Nanobody design review: Lactobacillus Trp repressor-binding protein

The site on Lactobacillus Trp repressor-binding protein mixes amide, charged and hydrophobic side chains, mostly across loops and helices. A binder has to cover the greasy groups while compensating the polar ones for the water they lose. All structures and binding effects here are predictions, and none is an experimental finding.

Target sequence: MKKLIAHYSWSGTTKKAAQKLAKKEGADLLEITVPGHVYELGMRQVADLAISQLDNNEYPVIAHDQVPLVSYDQIIVAAPVWSGEPAVPAYSFLNANFPGFYNSMSKKPTITAFFEV

Starting nanobody: QVQLVESGGGLVQAGGSLRLSCAASGFTFRTRAMGWYRQAPGKQRELVAAISAGGIADYADFVKGRFTISRGNAKNTVYLQMNSLSVEDTAVYYCATGRISLSRGKPTEYWGQGTQVTVSS

Structure prediction before any mutation:
Amino acid sequence: MKKLIAHYSWSGTTKKAAQKLAKKEGADLLEITVPGHVYELGMRQVADLAISQLDNNEYPVIAHDQVPLVSYDQIIVAAPVWSGEPAVPAYSFLNANFPGFYNSMSKKPTITAFFEV
Amino acid sequence: QVQLVESGGGLVQAGGSLRLSCAASGFTFRTRAMGWYRQAPGKQRELVAAISAGGIADYADFVKGRFTISRGNAKNTVYLQMNSLSVEDTAVYYCATGRISLSRGKPTEYWGQGTQVTVSS
Repeated sequence: MKKLIAHYSWSGTTKKAAQKLAKKEGADLLEITVPGHVYELGMRQVADLAISQLDNNEYPVIAHDQVPLVSYDQIIVAAPVWSGEPAVPAYSFLNANFPGFYNSMSKKPTITAFFEV
Repeated sequence: QVQLVESGGGLVQAGGSLRLSCAASGFTFRTRAMGWYRQAPGKQRELVAAISAGGIADYADFVKGRFTISRGNAKNTVYLQMNSLSVEDTAVYYCATGRISLSRGKPTEYWGQGTQVTVSS
């Protein structure tokens, strides 16, 4: 089984958790970043921005290395939780790379979530 | 407010072609995946085609190479080119976008009003 952990980290905590999980699961790592200074704010301001972005359907542009995502059996999306939701860049990643996520069209890879870090 | 407005439907003979358009507003189009769904009378709504923000397309098995989804980010528009239409393609076609659930919560989906496609034999 080939696994990938695609992770976005604001403070570094999720990155450390993703590295630990990758070692435990034998998974590859893919770092997601947000170009510019979109989230270089205090925690309160990030939480407020995240709510506004989700309410207004506004997702940031993201960056990550190009890897053959379809070659994986499982992709774990790891991100912090902001205001009770996954950090917005996690949604950007899904929207950029996976056309069939609105329903059951996607056959492979299986997408799962790992938050709380 | 998210608005999705479909156009391009109509009556066409079997074997014919139609091109559907969906004008989108109220959100940042270029970072959102978009999809086309259809619903025939008495049937459940089903996904026809989807396209990622990065331009990666996927199709339902019944499409069998007859349809092509595309997007024009400069025009905030998603398209569905439908060729080799058959009576089984008769349905209301909906443009959609949504938020994929990463938790146990339900996804948030937005739909247009739909455009009727009728294929006569």

Numbering is sequential along each chain. Each round modifies the incumbent, the best binder so far.

Round 1. When you put S52G, A53D and Y59H into the binder's CDR2, predicted affinity falls. Neither the start nor this variant has a reliably modelled binding position, so contacts cannot explain the loss. The start remains the incumbent.

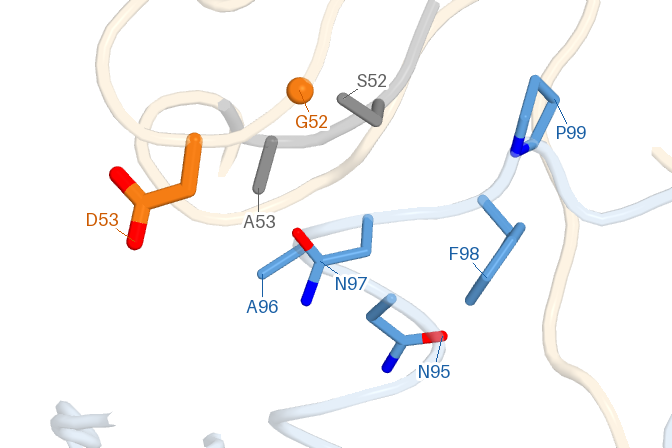
Binder S52G and A53D near target N95, A96 and P99, with old side chains gray, new ones orange and target residues blue. Each close-up shows one of several predicted models, with close polar atoms joined by dashes; the text counts only contacts that most of the models share.

Round 2. The way I see it, combining T28N in CDR1 with G98D and R99K in CDR3 is a loss for predicted binding. Placement remains uncertain, and no single replacement can be blamed. All three are dropped.

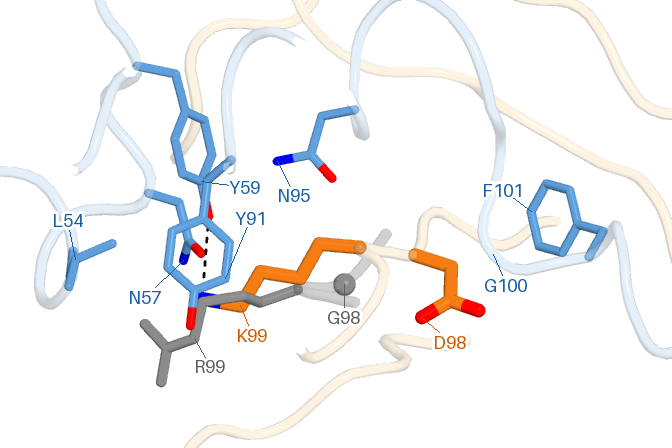
Binder R99K and G98D near target N57, Y59 and Y91.

Round 3. The F27H variant is a weaker predicted binder than the incumbent and is set aside. This CDR1 ring becomes smaller and more polar, but there is no dependable complex to interpret.

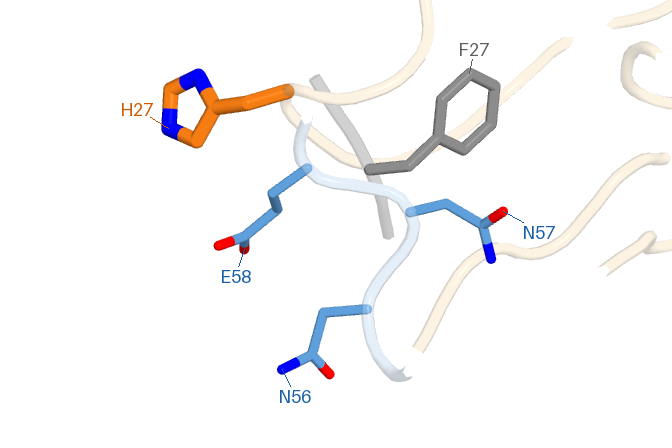
Binder F27H near target N56, N57 and E58.

Round 4. A53L leaves the binder's modelled hold looser. Leucine adds bulk to CDR2, though the uncertain placement cannot show whether crowding is responsible. Alanine stays.

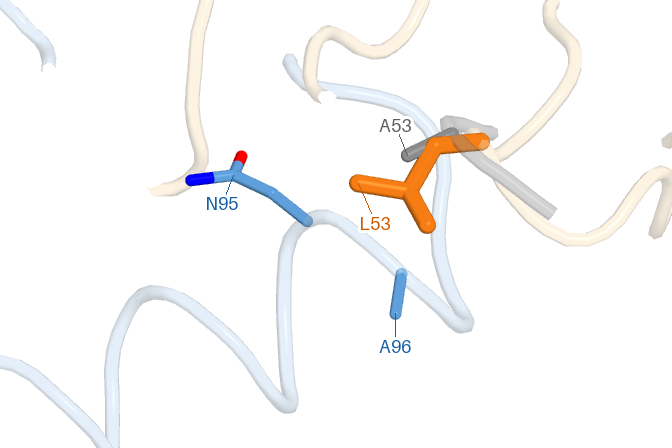
Binder A53L beside target N95 and A96.

Round 5. When you put T31G, A33P and S52G into the binder, computed affinity falls. These replacements alter backbone freedom in CDR1 and CDR2, but their separate effects and contacts are unresolved. The set is dropped.

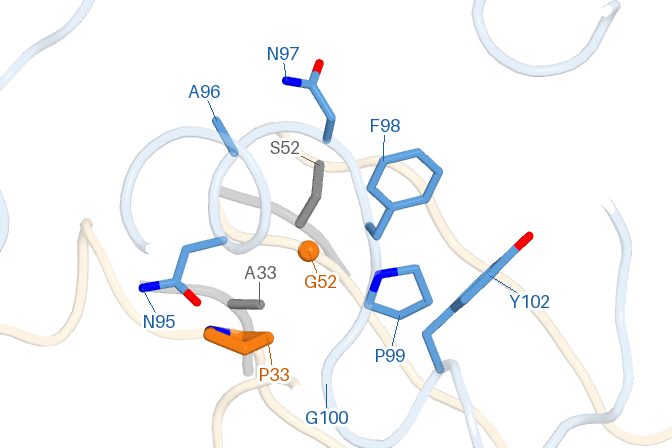
Binder A33P and S52G near target N95, A96 and P99.

Round 6. As I read it, Y59F is a non-event for predicted binding. Removing this CDR2 hydroxyl leaves the binder's placement unsettled, and tyrosine stays.

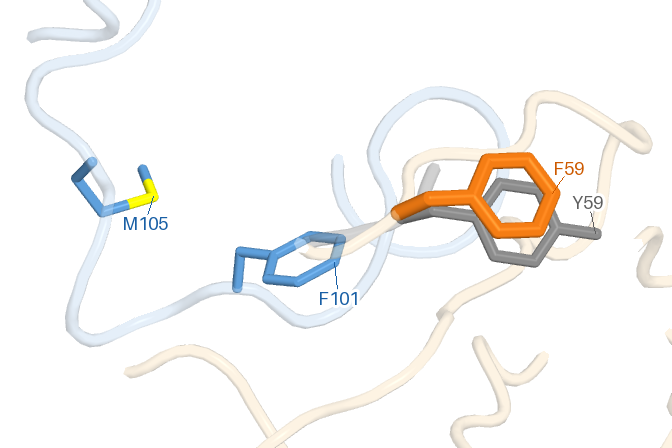
Binder Y59F near target F101 and M105.

Round 7. The T31V variant is about level with the incumbent in predicted binding. A methyl takes the place of a hydroxyl in CDR1, still without a trustworthy complex. Threonine stays.

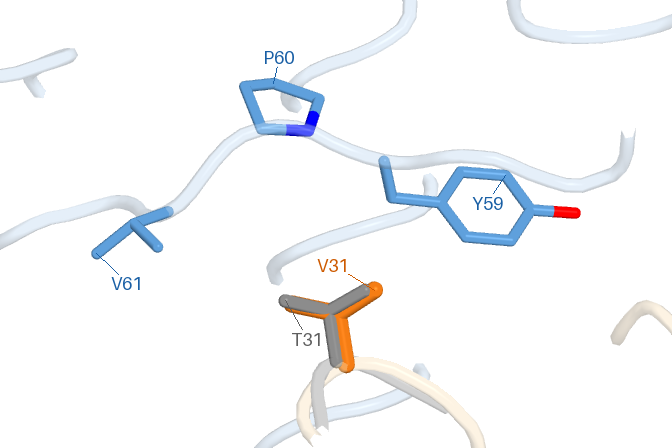
Binder T31V beside target Y59, P60 and V61.

Round 8. A33P leaves the modelled hold tighter and is carried forward. The binder now has a credible position, with this CDR1 proline resting against target N95, P99 and G100. Its ring may both preshape the loop and supply packing surface. The loss in round 5 therefore seems to involve one or both glycines.

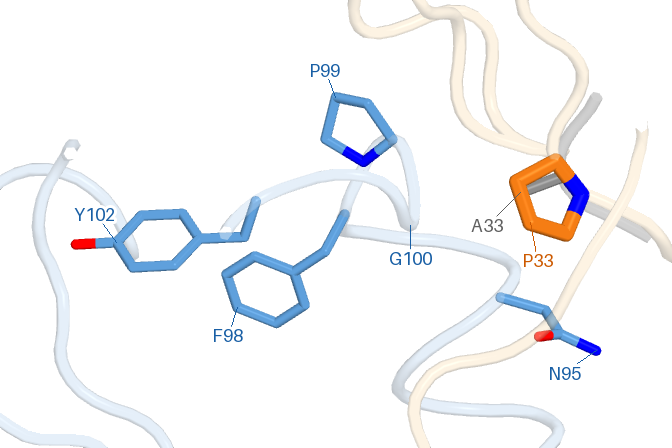
Binder A33P near target N95, P99 and G100.

Round 9. When you put R32N into the binder, predicted affinity rises, giving a new incumbent. In CDR1, arginine hydrogen-bonds to target N57 and lies against it and target Y59. Asparagine bonds to both the side chain and backbone of N57 while keeping the Y59 contact. Binder T31 also gains a bond to the target Y59 backbone, suggesting that the shorter residue lets the loop seat more closely.

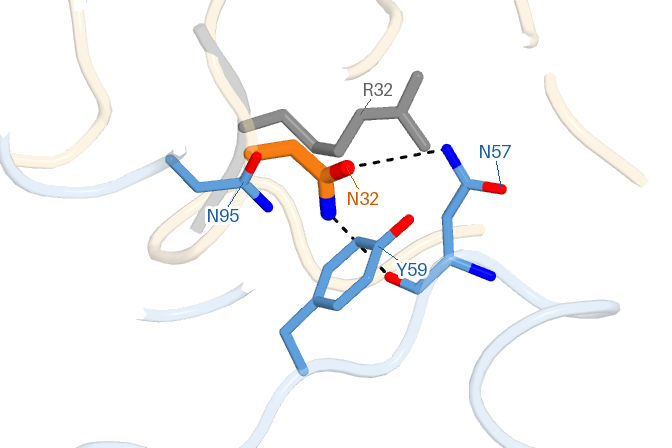
Binder R32N among target N57, Y59 and N95.

Round 10. The way I see it, P33A with R99Y and L102P is a large loss for predicted binding. In CDR1, alanine only grazes target N95. In CDR3, tyrosine gives up arginine's hydrogen bond to target Y59 and its packing on Y59 and Y91, while proline loses leucine's contacts with target P86, A90, Y91 and L94. Any of these could matter, and none is kept.

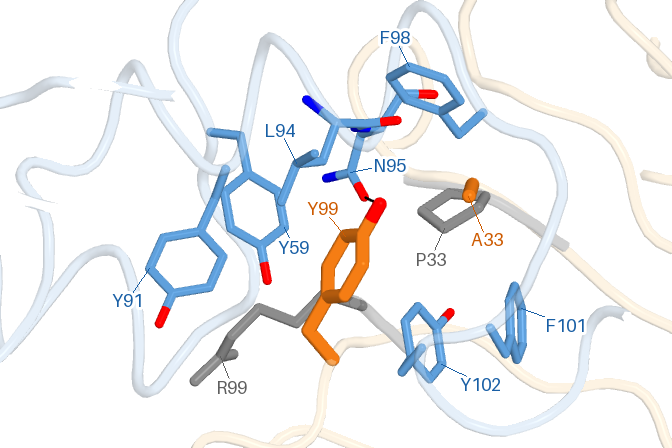
Binder R99Y and P33A near target Y59, Y91 and N95.

Round 11. The G98P variant is a stronger predicted binder and becomes the incumbent. Glycine in CDR3 only brushes target G100 and F101, whereas proline meets target Y102 and bonds through its backbone to target N57. The binder shifts, bringing its F27 and N32 against N57 and its T28 into a backbone-to-backbone bond with that residue. These gains, perhaps helped by a stiffer loop, appear to outweigh lost packing on target F98, G100 and F101.

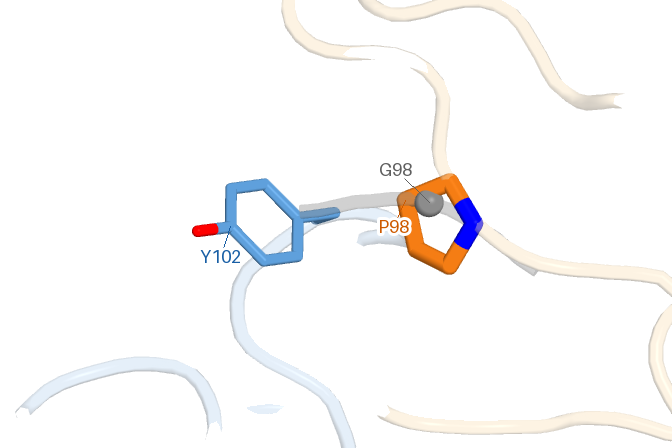
Binder G98P beside target Y102.

Round 12. N32Q leaves the modelled hold much looser and is rejected. Glutamine still touches target Y59, but bonds to target N95 in place of N57. Binder T28 and P98 also lose their bonds to N57, and new CDR3 contacts with target D55, E85 and Y91 do not compensate. One extra methylene apparently puts the amide out of register.

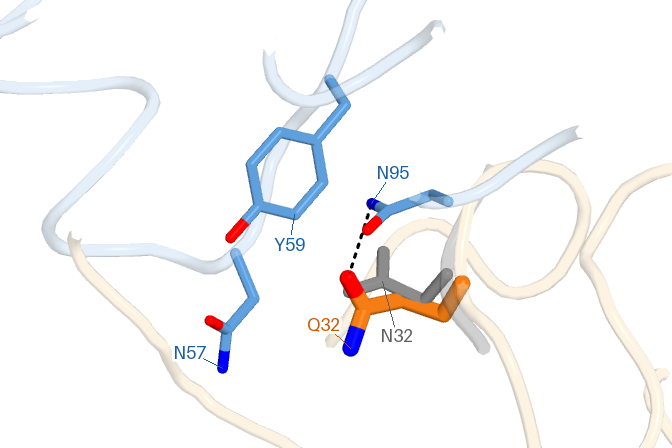
Binder N32Q among target N57, Y59 and N95.

Round 13. When you put N32L into the binder, predicted affinity falls sharply. Leucine is close to asparagine in size and still contacts target N57 and Y59, but its side chain cannot hydrogen-bond. The binder moves, and its F27 and T28 lose their interactions with N57. Together with round 12, this suggests that both length and polarity matter. Asparagine stays.

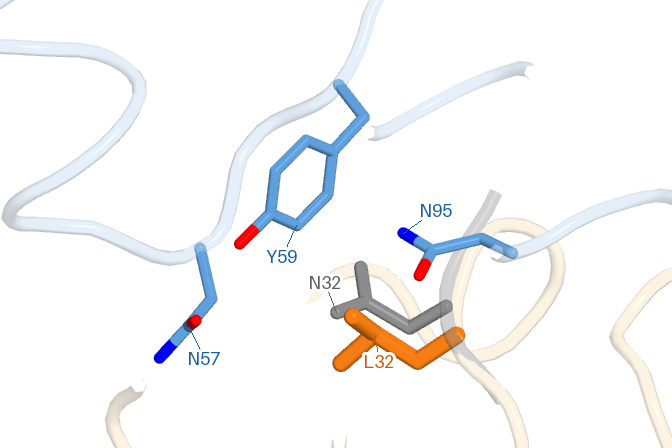
Binder N32L among target N57, Y59 and N95.

Round 14. As I read it, P33S is a loss for predicted binding. Serine trades proline's packing on target N95 and Y102 for hydrogen bonds to the backbone of target N95 and F98. The binder shifts, and its T28 loses the bond to target N57. Proline stays, its shape probably worth more than the added bonds.

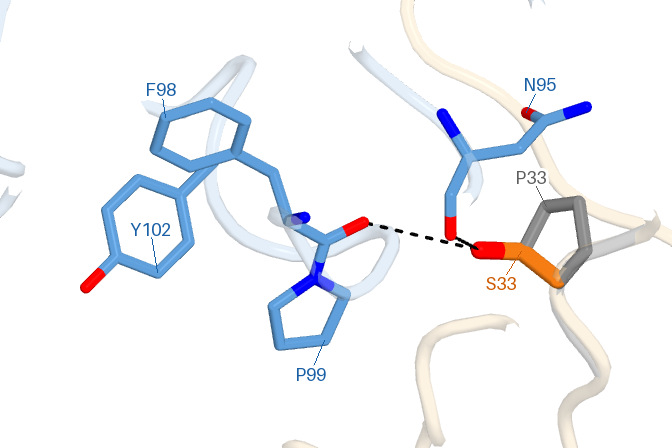
Binder P33S near target N95, F98 and Y102.

Round 15. The S101H variant is essentially no different from the incumbent in predicted binding. Serine in CDR3 hardly reaches target E85, while histidine lies against target L54 and E85 and hydrogen-bonds to D55. The extra contacts bring no clear benefit, possibly because burying polar groups offsets them. Histidine is not adopted.

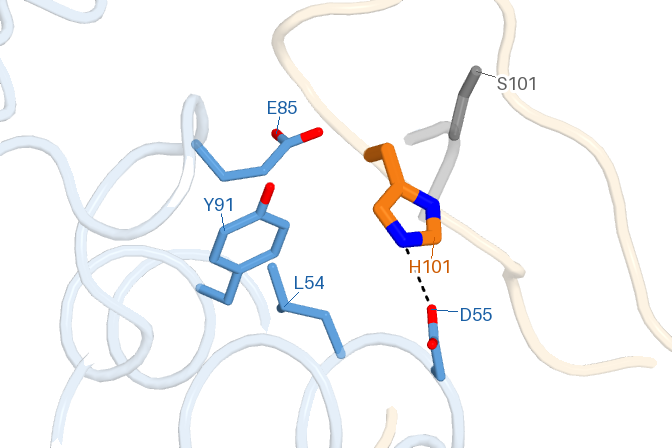
Binder S101H near target L54, D55 and E85.

Round 16. Together, G54L, Y59D and S101R leave the modelled hold tighter, and all three are carried forward. Arginine goes well beyond serine's glancing contact, forming salt bridges with target D55 and E85 and a bond to the target L54 backbone. In CDR2, leucine rests on target A96, replacing glycine's backbone bond, while aspartate skims target M105 as tyrosine does. Charge pairing is a plausible source of the gain, but no variant isolates it.

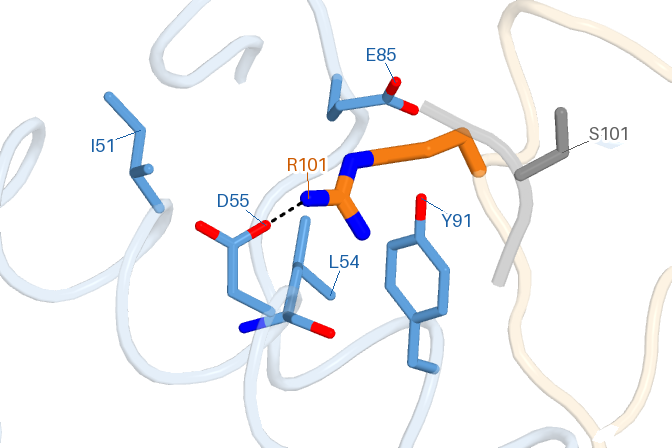
Binder S101R near target L54, D55 and E85.

Round 17. When you put F27S, S103R and Y110N into the binder, computed affinity falls steeply. Both aromatic contacts with target N57 disappear, along with the bond from binder Y110 to the target D55 backbone and that from binder T28 to N57. Arginine adds packing on target E85, P86 and F115 but loses serine's side-chain bond to E85. Uncovering N57 may be the main cost, though the effects cannot be separated. The incumbent stands.

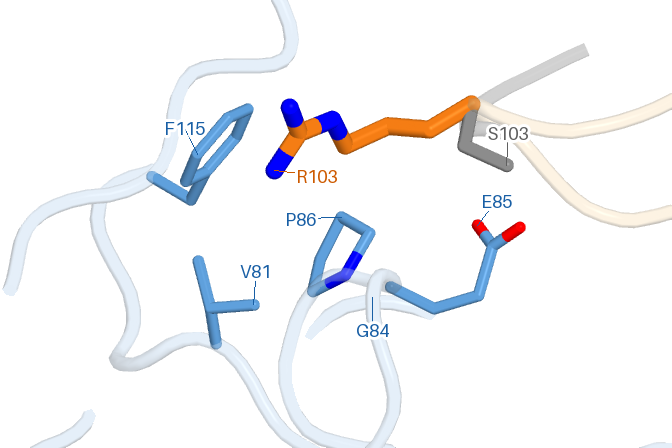
Binder S103R near target E85, P86 and F115.

Round 18. The way I see it, A53F is a large loss for predicted binding. Phenylalanine keeps alanine's backbone bond to target N95 and adds packing on target S92, N95 and A96. However, binder F27 and T28 lose their interactions with target N57. Bulk in CDR2 may lever CDR1 out of place, which would also fit the loss with leucine in round 4. Alanine stays.

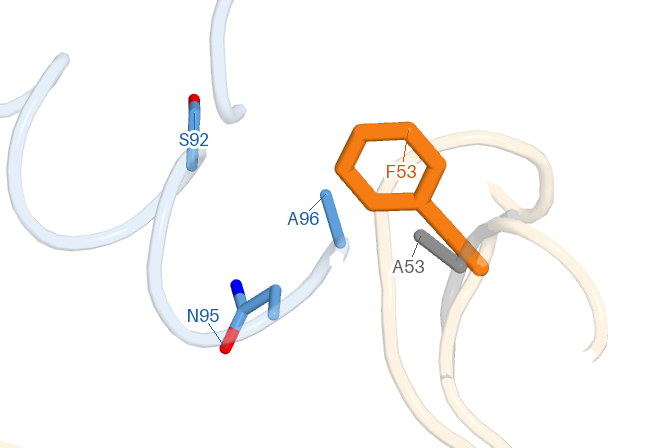
Binder A53F beside target S92, N95 and A96.

Round 19. The N32Y variant is a far weaker predicted binder than the incumbent and is rejected. It removes the amide that bonds to target N57, and the complex can no longer be modelled reliably. The ring is probably too large for this position.

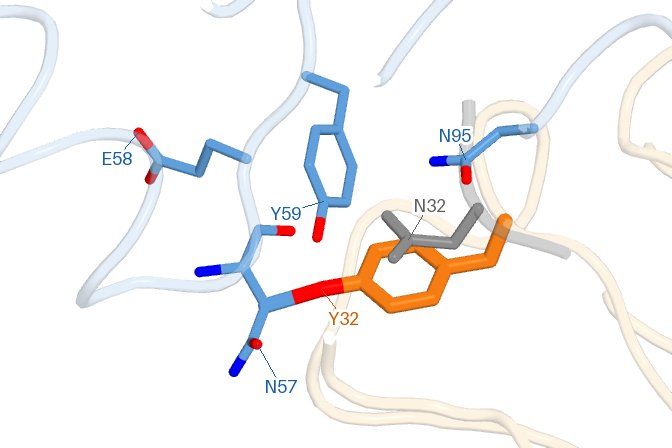
Binder N32Y near target N57, E58 and Y59.

The best design overall is the incumbent from round 16, carrying R32N, A33P, G54L, Y59D, G98P and S101R. Its predicted binding is far better than the start's, and its interface is modelled with confidence.

Final nanobody: QVQLVESGGGLVQAGGSLRLSCAASGFTFRTNPMGWYRQAPGKQRELVAAISALGIADDADFVKGRFTISRGNAKNTVYLQMNSLSVEDTAVYYCATPRIRLSRGKPTEYWGQGTQVTVSS

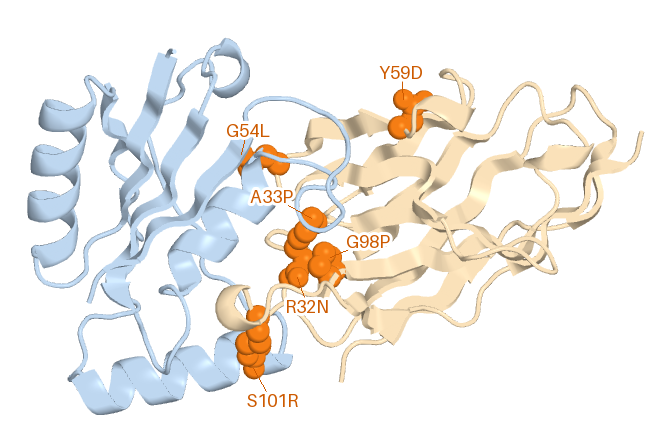
The final complex, with the target pale blue, the binder pale orange and side chains that differ from the start as orange spheres.

The predictions favor a binder that surrounds target N57, using a short amide at binder position 32, backbone bonds from T28 and P98, and aromatic cover from F27 and Y110. Asparagine at 32 and prolines at 33 and 98 have the clearest support, since each improves predicted binding as a single replacement.

In CDR3, the modelled interface places hydrophobic I100 and L102 against target Y91 and Y102, and a long cation at binder position 101 between target D55 and E85. These preferences rest on contacts and grouped replacements, so they are less certain. In CDR2, the predictions favor a small residue at 53, whose backbone bonds to target N95.

They disfavor longer or nonpolar side chains at binder position 32, giving up proline at 33, and bulk at 53. Above all, they argue against adding contacts elsewhere at the expense of the network around target N57.